User: What surface does this antibody Fv cover on its target, a response regulatory domain-containing protein from Myxococcia?

Target: MLNCVLAVDDDLDILMAFKDVLELEGHRVLLARGGREALELLGQGERPDVILLDLMMPDGNGWEFRDRQLADASLASIPVVVISGQGVSAREVIALGVDDYLKKPVDVERLLGAVSRFASAREEDVPHA

Starting Fv: VH: QITLKESGPTLVKPTQTLTLTCSFSGFSMNTMGTVIGWIRQPPGKALEWLALINFKGQTAHTTSLKTRLTISKDTSKNQVVLTMTNMDPVDTATYYCARLKLTYSPRRTFDSIWGQGTTVTVSS VL: ELVLTQPPSVSAAPGQKVTISCSGSSSKLEDLEVSWYQQLPGTAPKLLIYDNSNRPSGIPDRFSGSKSGTSATLGITGLQTGDEADYYCGTFDFDVNEGVFGGGTELTVL

A model of the two together, with the target as the first chain:
């Protein structure tokens, strides 16, 4: 099953690693080096099946992206998987209202599993518990 | 200035349903990273987590009381409501609501601000 | 089910140091963050430490926290009589979506 994935992270090495892994599995991958670039892609009409989002980007850029996404009814239902630094992600899934999280360093099998799961979830907004 | 205040009955009879309201000011419940939780403390005993609701309306409840607890929000009134059915004398406690706030801008911070609590006695 | 175990009480003299332990019943605590709360007599709890070791604004640096493996520790130096309180550790268990508190520790300053 093929998904369109938008990966948002200021670290190009991480983005290229995601792209390589996900494209090998047949997914289409969009990359953004920040929240502004991600919003520009979405403003051009791109509608990914899932967004991989690093909240720890400089200047609160990832946080601001999530905030604007939630405020826009056309974007709010797109699933988000948070990419988190050590000691943060497990605790905040509920506080952030996200659909899943991947702890850095990102495990390839976890990445592929998270992306595959949300191809079906796009047809209904099912919150992750 | 952020405040939370619990209100509701102070005396409830066994089998009745308890409804507690957390009224708050100084923040919006609908802001990303915001969670309102309920915690209780029986007299002389430890804190016991009960339930939470986040800015999207997603909820969680302690497993032992899940069938008895309902938590909801009324964002137009800046209120979160906890309902607990089939009250029993062992449910006598001080009930607290608390705001948990997570933000990453410009850096990750976490804060927890509690109300004063309201004491509920369950007695015939 | 994750259980957090604390000693029921600790004591030390004014000016001394005390530590309060919080032990998790399972290895899942290794991946969870621990918070610490102070409850002065007759008051609501107050957050002292979040994310194992971070202090919110207004908490003096004589309060410290750490976590190693399945055990977390609250340290208090320069004890004052105003530090007499109950202290709770807490976390959130995402496997069952449930908050968890320890049983609490009564600190006496003698």
């Amino acid at each position: 099953m093929l998904n369109c994935v938008l990966a948002v992270d200021d670290d190009l090495d991480i983005l290229m690693a995601f792209k390589d892994v996900l494209e090998l599995e047949g997914h289409r991958v969009l990359l953004a080096r920040g929240g502004r670039e991600a919003l520009e892609l979405l403003g051009q009409g791109e509608r990914p099946d899932v967004i991989l989002l690093d909240l720890m980007m400089p200047d609160g850029n990832g946080w601001e992206f999530r905030d604007r996404q939630l405020a826009d009814a056309s974007l709010a239902s797109i699933p988000v998987v948070v990419i988190s630094g050590q000691g943060v992600s497990a605790r905040e899934v509920i506080a952030l209202g996200v659909d899943d999280y991947l702890k850095k360093p990102v495990d390839v099998e976890r990445l592929l599993g998270a992306v595959s799961r949300f191809a079906s979830a796009r047809e209904e907004d099912v919150p992750h518990a | 200035q952020i405040t939370l205040k619990e209100s509701g009955p102070t005396l409830v009879k066994p089998t009745q349903t308890l409804t507690l309201t957390c009224s708050f000011s100084g923040f919006s419940m609908n802001t990303m990273g915001t969670v309102i939780g309920w915690i209780r403390q029986p007299p002389g005993k430890a804190l016991e987590w009960l339930a939470l609701i986040n800015f999207k309306g997603q909820t969680a409840h302690t497993t032992s009381l899940k069938t008895r607890l309902t938590i909801s929000k009324d964002t137009s009134k800046n209120q979160v409501v906890l309902t607990m059915t089939n009250m029993d004398p062992v449910d006598t406690a001080t009930y607290y609501c608390a705001r948990l706030k997570l933000t990453y801008s410009p850096r990750r911070t976490f804060d927890s601000i509690w109300g004063q609590g309201t004491t509920v006695t369950v007695s015939s | 089910e994750l259980v957090l175990t604390q000693p029921p009480s600790v004591s030390a003299a004014p000016g001394q140091k005390v530590t309060i332990s919080c032990s998790g019943s399972s290895s899942k605590l290794e991946d969870l963050e621990v918070s610490w709360y102070q409850q002065l007599p007759g008051t609501a709890p107050k957050l002292l430490i979040y994310d194992n070791s971070n202090r919110p604004s207004g908490i003096p640096d004589r309060f410290s926290g750490s976590k190693s493996g399945t055990s977390a520790t609250l340290g208090i130096t320069g004890l004052q009589t105003g530090d007499e309180a109950d202290y709770y550790c807490g976390t959130f268990d995402f496997d069952v979506n449930e908050g968890v508190f320890g049983g609490g520790t009564e600190l006496t300053v003698l």

Advisor: Mainly two helical stretches, around target Trp63 to Leu70 and Ala90 to Leu96, and the adjoining loop at Gly97. Binder residues are marked VH or VL and numbered sequentially along each chain. All structures and binding outcomes here are computed, not measured.

User: Is VH p.Phe55Leu an improvement or a regression over the start, our initial template?

Advisor: A large predicted regression. In CDR-H2, VH Phe55 rests against target Leu70, Ala95, Leu96 and Gly97. The mutant has no reliable placement, perhaps because leucine cannot cover this patch as the ring does.

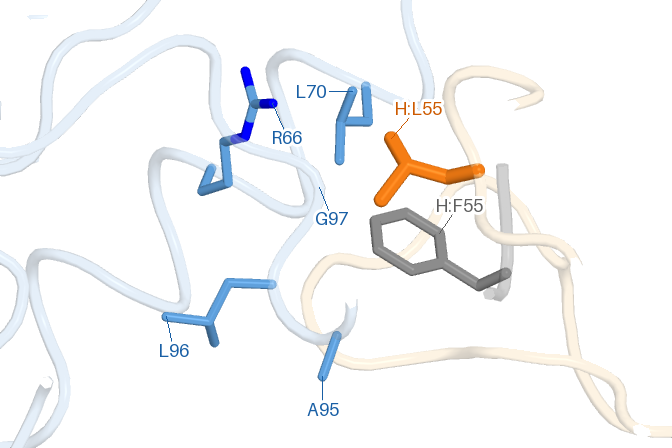
VH p.Phe55Leu, old side chain gray and new orange, with target Leu70, Ala95 and Leu96 in blue. Each close-up shows one of several predicted models, with close polar atoms joined by dashes; the text follows the consensus of the predictions, so the two can differ.

User: Give a verdict on VH p.Arg108Ile with VL p.Phe94Leu: tighter, looser or the same?

Advisor: Tighter, as modelled, so this becomes the template. VH residue 108, in CDR-H3, trades a salt bridge with target Glu92 for packing against it. In CDR-L3, VL Phe94 meets target Ala90, whereas leucine also reaches Val93, Ile94 and Tyr101, suggesting a better hydrophobic fit. The binder shifts, bringing VH Leu102 against target Arg91 and letting VH Tyr104 hydrogen-bond to target Asn61. Neither swap can be credited alone.

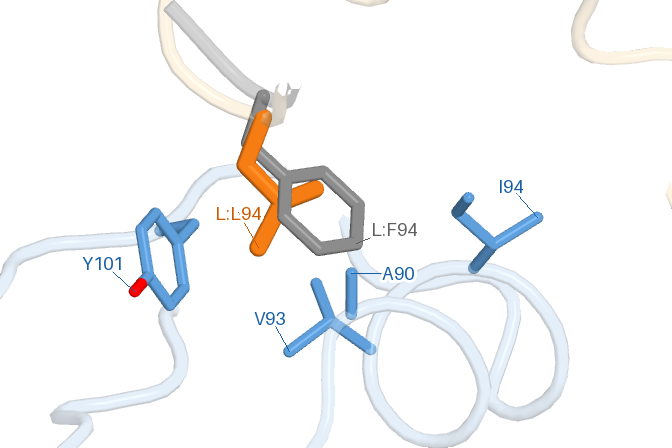
VL p.Phe94Leu with target Ala90, Val93, Ile94 and Tyr101, the old binder overlaid on the new pose.

User: Do VH p.Lys56Gln and VH p.Gln58Ile tighten or loosen the complex?

Advisor: They loosen the modelled complex. In CDR-H2, VH Lys56 and Gln58 both lie against target Gly97, which their replacements only graze. A like-charge pairing with target Arg66 disappears, but so does VH Gln58's hydrogen bond to the target Val98 backbone. VH Tyr104 also loses target Asn61. These losses may outweigh new packing on target Ala95 and Asp59.

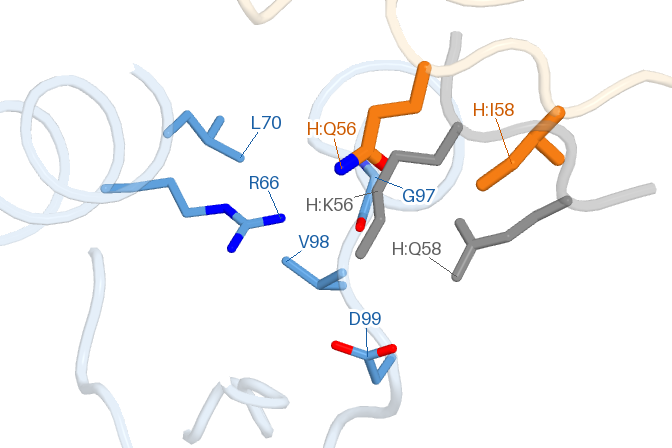
VH p.Lys56Gln and p.Gln58Ile with target Arg66, Gly97 and Val98.

User: True or false: VH p.Phe55Ile with VH p.Thr103Leu would favor binding.

Advisor: False; the pair is predicted to disfavor it strongly, leaving no dependable pose. In the template, VH Phe55 covers target Leu70, Leu96 and Gly97, while VH Thr103 in CDR-H3 has no steady partner. The earlier leucine mutant makes the lost ring the likelier cause.

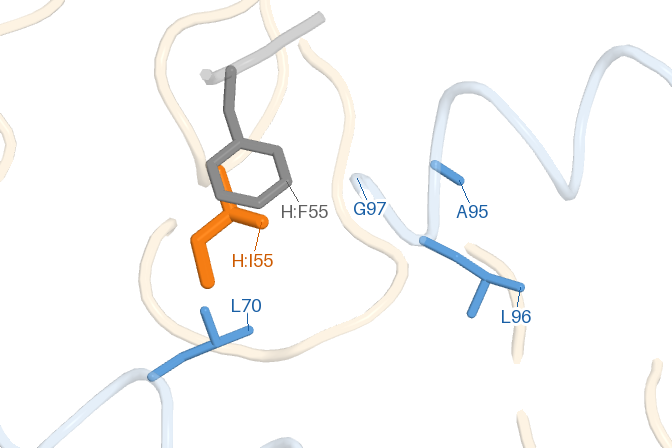
VH p.Phe55Ile with target Leu70, Ala95, Leu96 and Gly97.

User: Is VH p.Gly33Arg with VL p.Asp31Glu an improvement or a regression?

Advisor: A large computed regression. In CDR-H1, VH Gly33 makes a backbone-to-backbone hydrogen bond with target Ala95. Arginine instead contacts target Trp63 and Ala95 and forms a salt bridge with Asp67. The binder moves, and VH Met32 loses target Trp63, Arg66 and Leu96, suggesting that bulk displaces the loop. The CDR-L1 swap loses a faint contact with target Lys103.

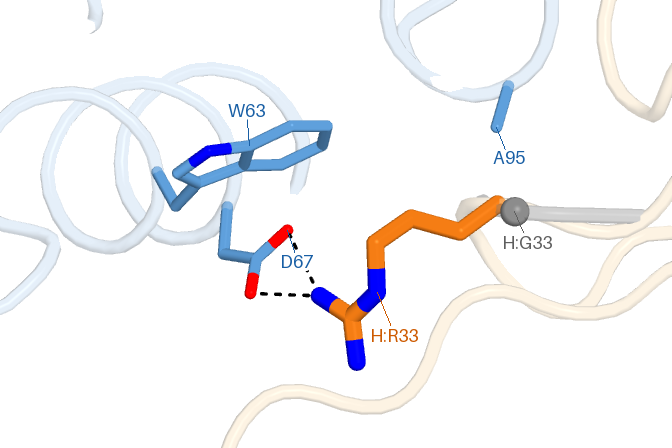
VH p.Gly33Arg with target Trp63, Asp67 and Ala95.

User: Tighter, looser or the same for VH p.Met32Asp with VL p.Leu94Tyr?

Advisor: Far looser, by prediction, with no trustworthy pose. VH Met32 normally nestles among target Trp63, Arg66, Asp67, Leu70 and Leu96, where burying aspartate is probably costly. Tyrosine may also crowd VL Leu94's place beside target Val93 and Tyr101, but the effects cannot be separated.

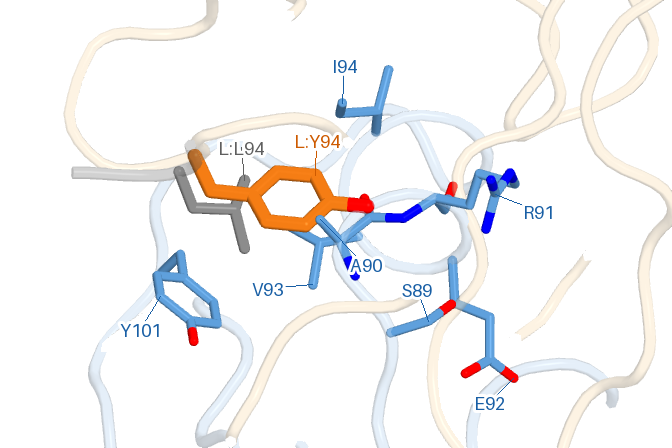
VL p.Leu94Tyr, overlaid on the earlier pose, with target Ala90, Val93, Ile94 and Tyr101.

User: Do VH p.Val35Pro and VH p.Leu52Phe tighten or loosen the complex?

Advisor: They loosen it greatly in the model, which finds no convincing arrangement. VH Val35 in CDR-H1 brushes target Ile94 and Ala95, and VH Leu52 in CDR-H2 leans on that same Ile94. Proline could distort the backbone, or phenylalanine could overfill the space.

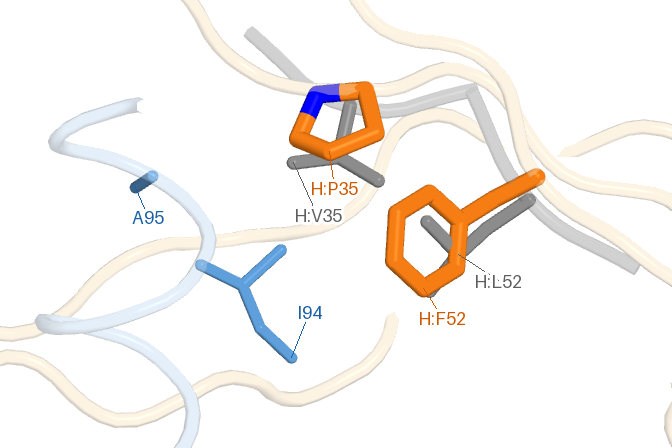
VH p.Val35Pro and p.Leu52Phe, overlaid on the earlier pose, with target Ile94 and Ala95.

User: True or false: VH p.Lys56Glu with VH p.Phe110Asp would favor binding.

Advisor: False; expected binding is far worse. Glutamate might seem a better neighbor for target Arg66 than lysine, but the other swap removes a CDR-H3 ring lying against target Arg91. Without a reliable pose, the blame cannot be assigned.

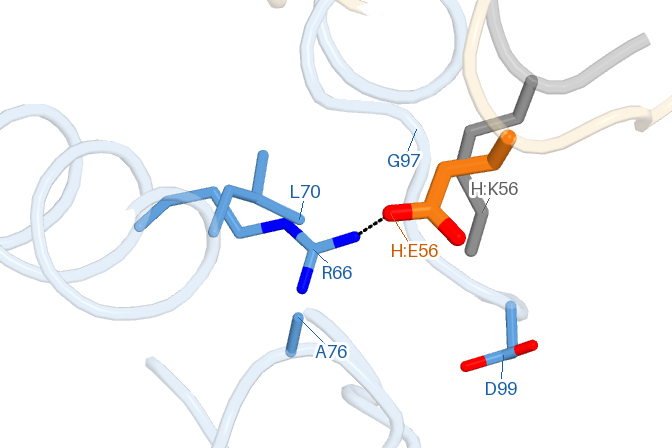
VH p.Lys56Glu with target Arg66, Gly97 and Asp99.

User: Is VH p.Arg107Lys with VL p.Asp31Thr an improvement or a regression?

Advisor: Neither; predicted binding is on par, and the template stays. VH residue 107 in CDR-H3 has no steady contact either way, and VL residue 31 still skims target Lys103. VH Val35 gains packing on target Ala95 without evident benefit.

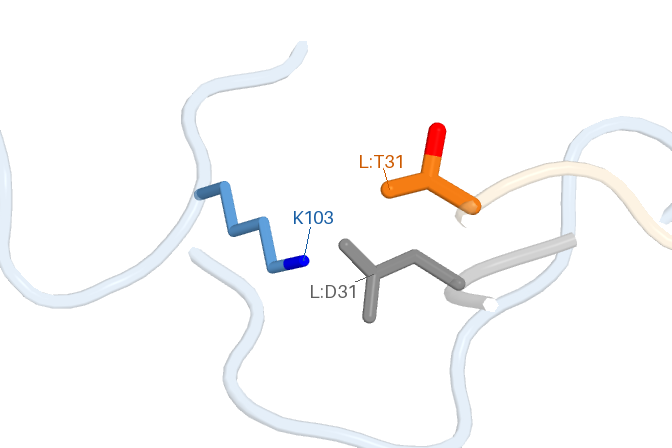
VL p.Asp31Thr with target Lys103.

User: What is the verdict on VH p.Asn54Tyr?

Advisor: Much looser, as computed. In CDR-H2, VH Asn54 hydrogen-bonds to the backbone of target Ile94. The mutant cannot be placed with confidence; tyrosine is probably too long to reproduce that close polar contact.

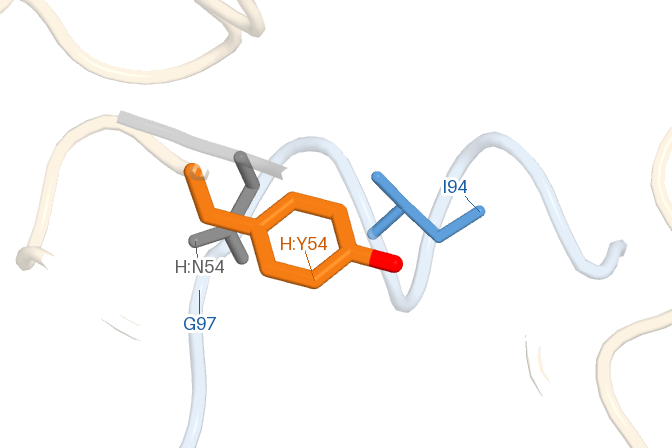
VH p.Asn54Tyr with target Ile94 and Gly97.

User: Does VH p.Leu100Asp tighten or loosen the complex?

Advisor: It tightens the modelled complex and joins the template. Neither leucine nor aspartate at this CDR-H3 position touches the target consistently, so the contacts do not explain the gain.

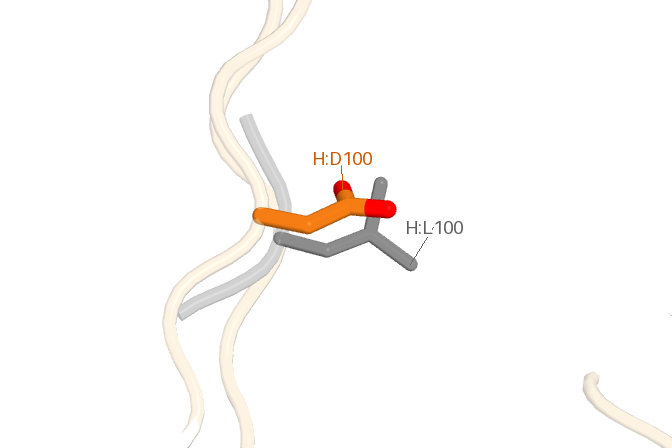
VH p.Leu100Asp, with no target residue near enough to draw.

User: True or false: VH p.Gly33Trp with VH p.Gly57Asn would favor binding.

Advisor: False; the prediction is far worse. Tryptophan reaches target Trp63, Asp67 and Leu96 but, like arginine, forfeits the backbone bond to Ala95, which may matter more than added packing. In CDR-H2, VH residue 57 loses only a glancing contact with target Glu124.

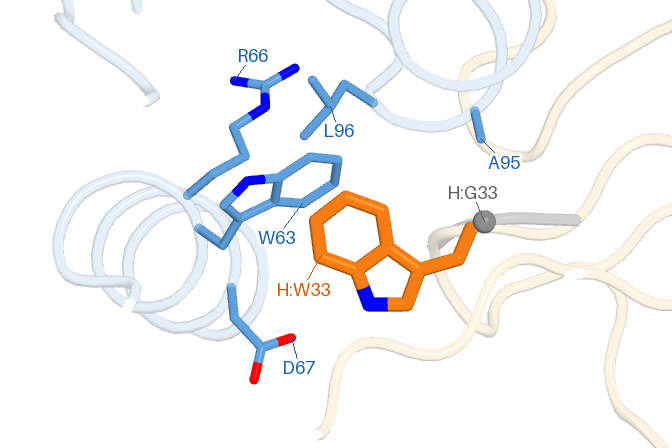
VH p.Gly33Trp with target Trp63, Asp67, Ala95 and Leu96.

User: Is VH p.Gln58His with VL p.Phe92Trp an improvement or a regression?

Advisor: A predicted regression. In this template, VH Gln58 hydrogen-bonds to the backbones of target Val98 and Asp125 and contacts Gly97 and Glu124 to Val126; histidine keeps only Gly97. In CDR-L3, VL Trp92 retains target Ile94 but loses Ala90. VH Met32 also loses target Leu96, while VH Tyr104 gains target Glu64. Either swap could be responsible.

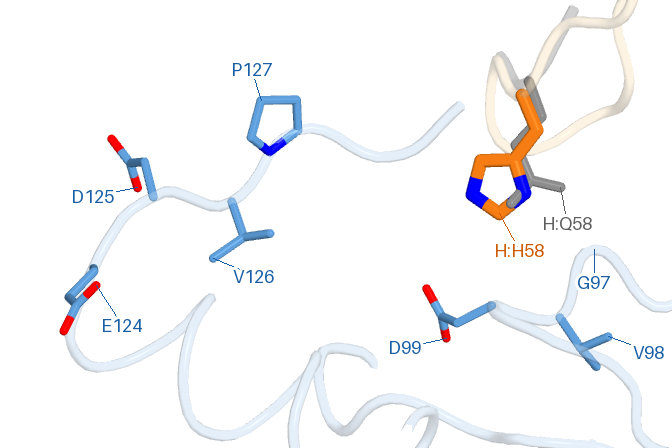
VH p.Gln58His with target Gly97, Val98 and Asp125.

User: Tighter, looser or the same for VH p.Met32Phe with VH p.Val35Ile?

Advisor: Tighter in the prediction, and both enter the template. VH Phe32 keeps methionine's target partners, Trp63, Arg66, Asp67, Leu70 and Leu96, while VH Ile35 keeps valine's, Ile94 and Ala95. Slightly larger hydrophobic side chains plausibly fill the same spaces better, though their separate contributions are unknown.

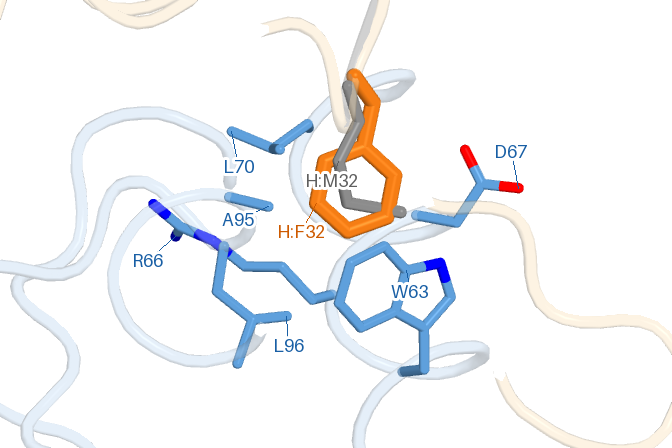
VH p.Met32Phe with target Trp63, Arg66, Asp67, Leu70 and Leu96.

User: Does VH p.Gly57Ala tighten or loosen the complex?

Advisor: Neither; modelled binding is about the same, so glycine stays. Neither residue holds a steady target contact, so the added methyl group appears to matter little.

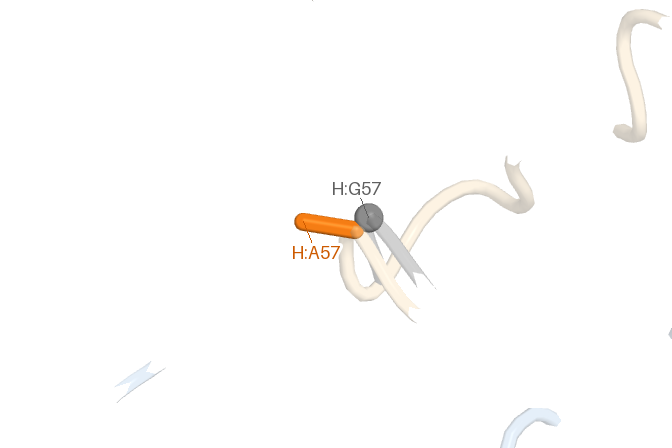
VH p.Gly57Ala, with no target residue close enough to show.

User: Which design comes out best, and what does this target want?

Advisor: The one carrying VH p.Met32Phe, p.Val35Ile, p.Leu100Asp and p.Arg108Ile with VL p.Phe94Leu. It is predicted to bind far better than the start, through a confidently modelled interface.

Final Fv: VH: QITLKESGPTLVKPTQTLTLTCSFSGFSMNTFGTIIGWIRQPPGKALEWLALINFKGQTAHTTSLKTRLTISKDTSKNQVVLTMTNMDPVDTATYYCARDKLTYSPRITFDSIWGQGTTVTVSS VL: ELVLTQPPSVSAAPGQKVTISCSGSSSKLEDLEVSWYQQLPGTAPKLLIYDNSNRPSGIPDRFSGSKSGTSATLGITGLQTGDEADYYCGTFDLDVNEGVFGGGTELTVL

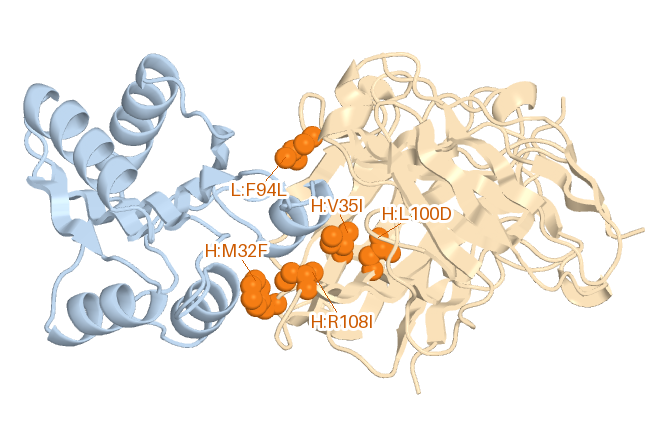
The whole final complex, target pale blue and binder pale orange, with side chains differing from the start as orange spheres.

The predictions favor fitted hydrophobic packing across both helices: aromatic VH Phe32 and Phe55 around target Leu70 and Leu96, and aliphatic VH Ile35, VH Leu52 and VL Leu94, alongside VL Phe92, around target Ile94. VH Leu102, Tyr104, Ile108 and Phe110 together cover target Trp63, Arg91 and Glu92. They also favor amides at VH 54 and 58 to bond with the target backbone, glycine at VH 33 and, for unclear reasons, aspartate at VH 100.

They argue against losing the ring at VH 55 or adding one at VH 54. Less certainly, since those swaps come in pairs, they disfavor bulk at VH 33 or 52, proline at VH 35, and aspartate at VH 32 or 110.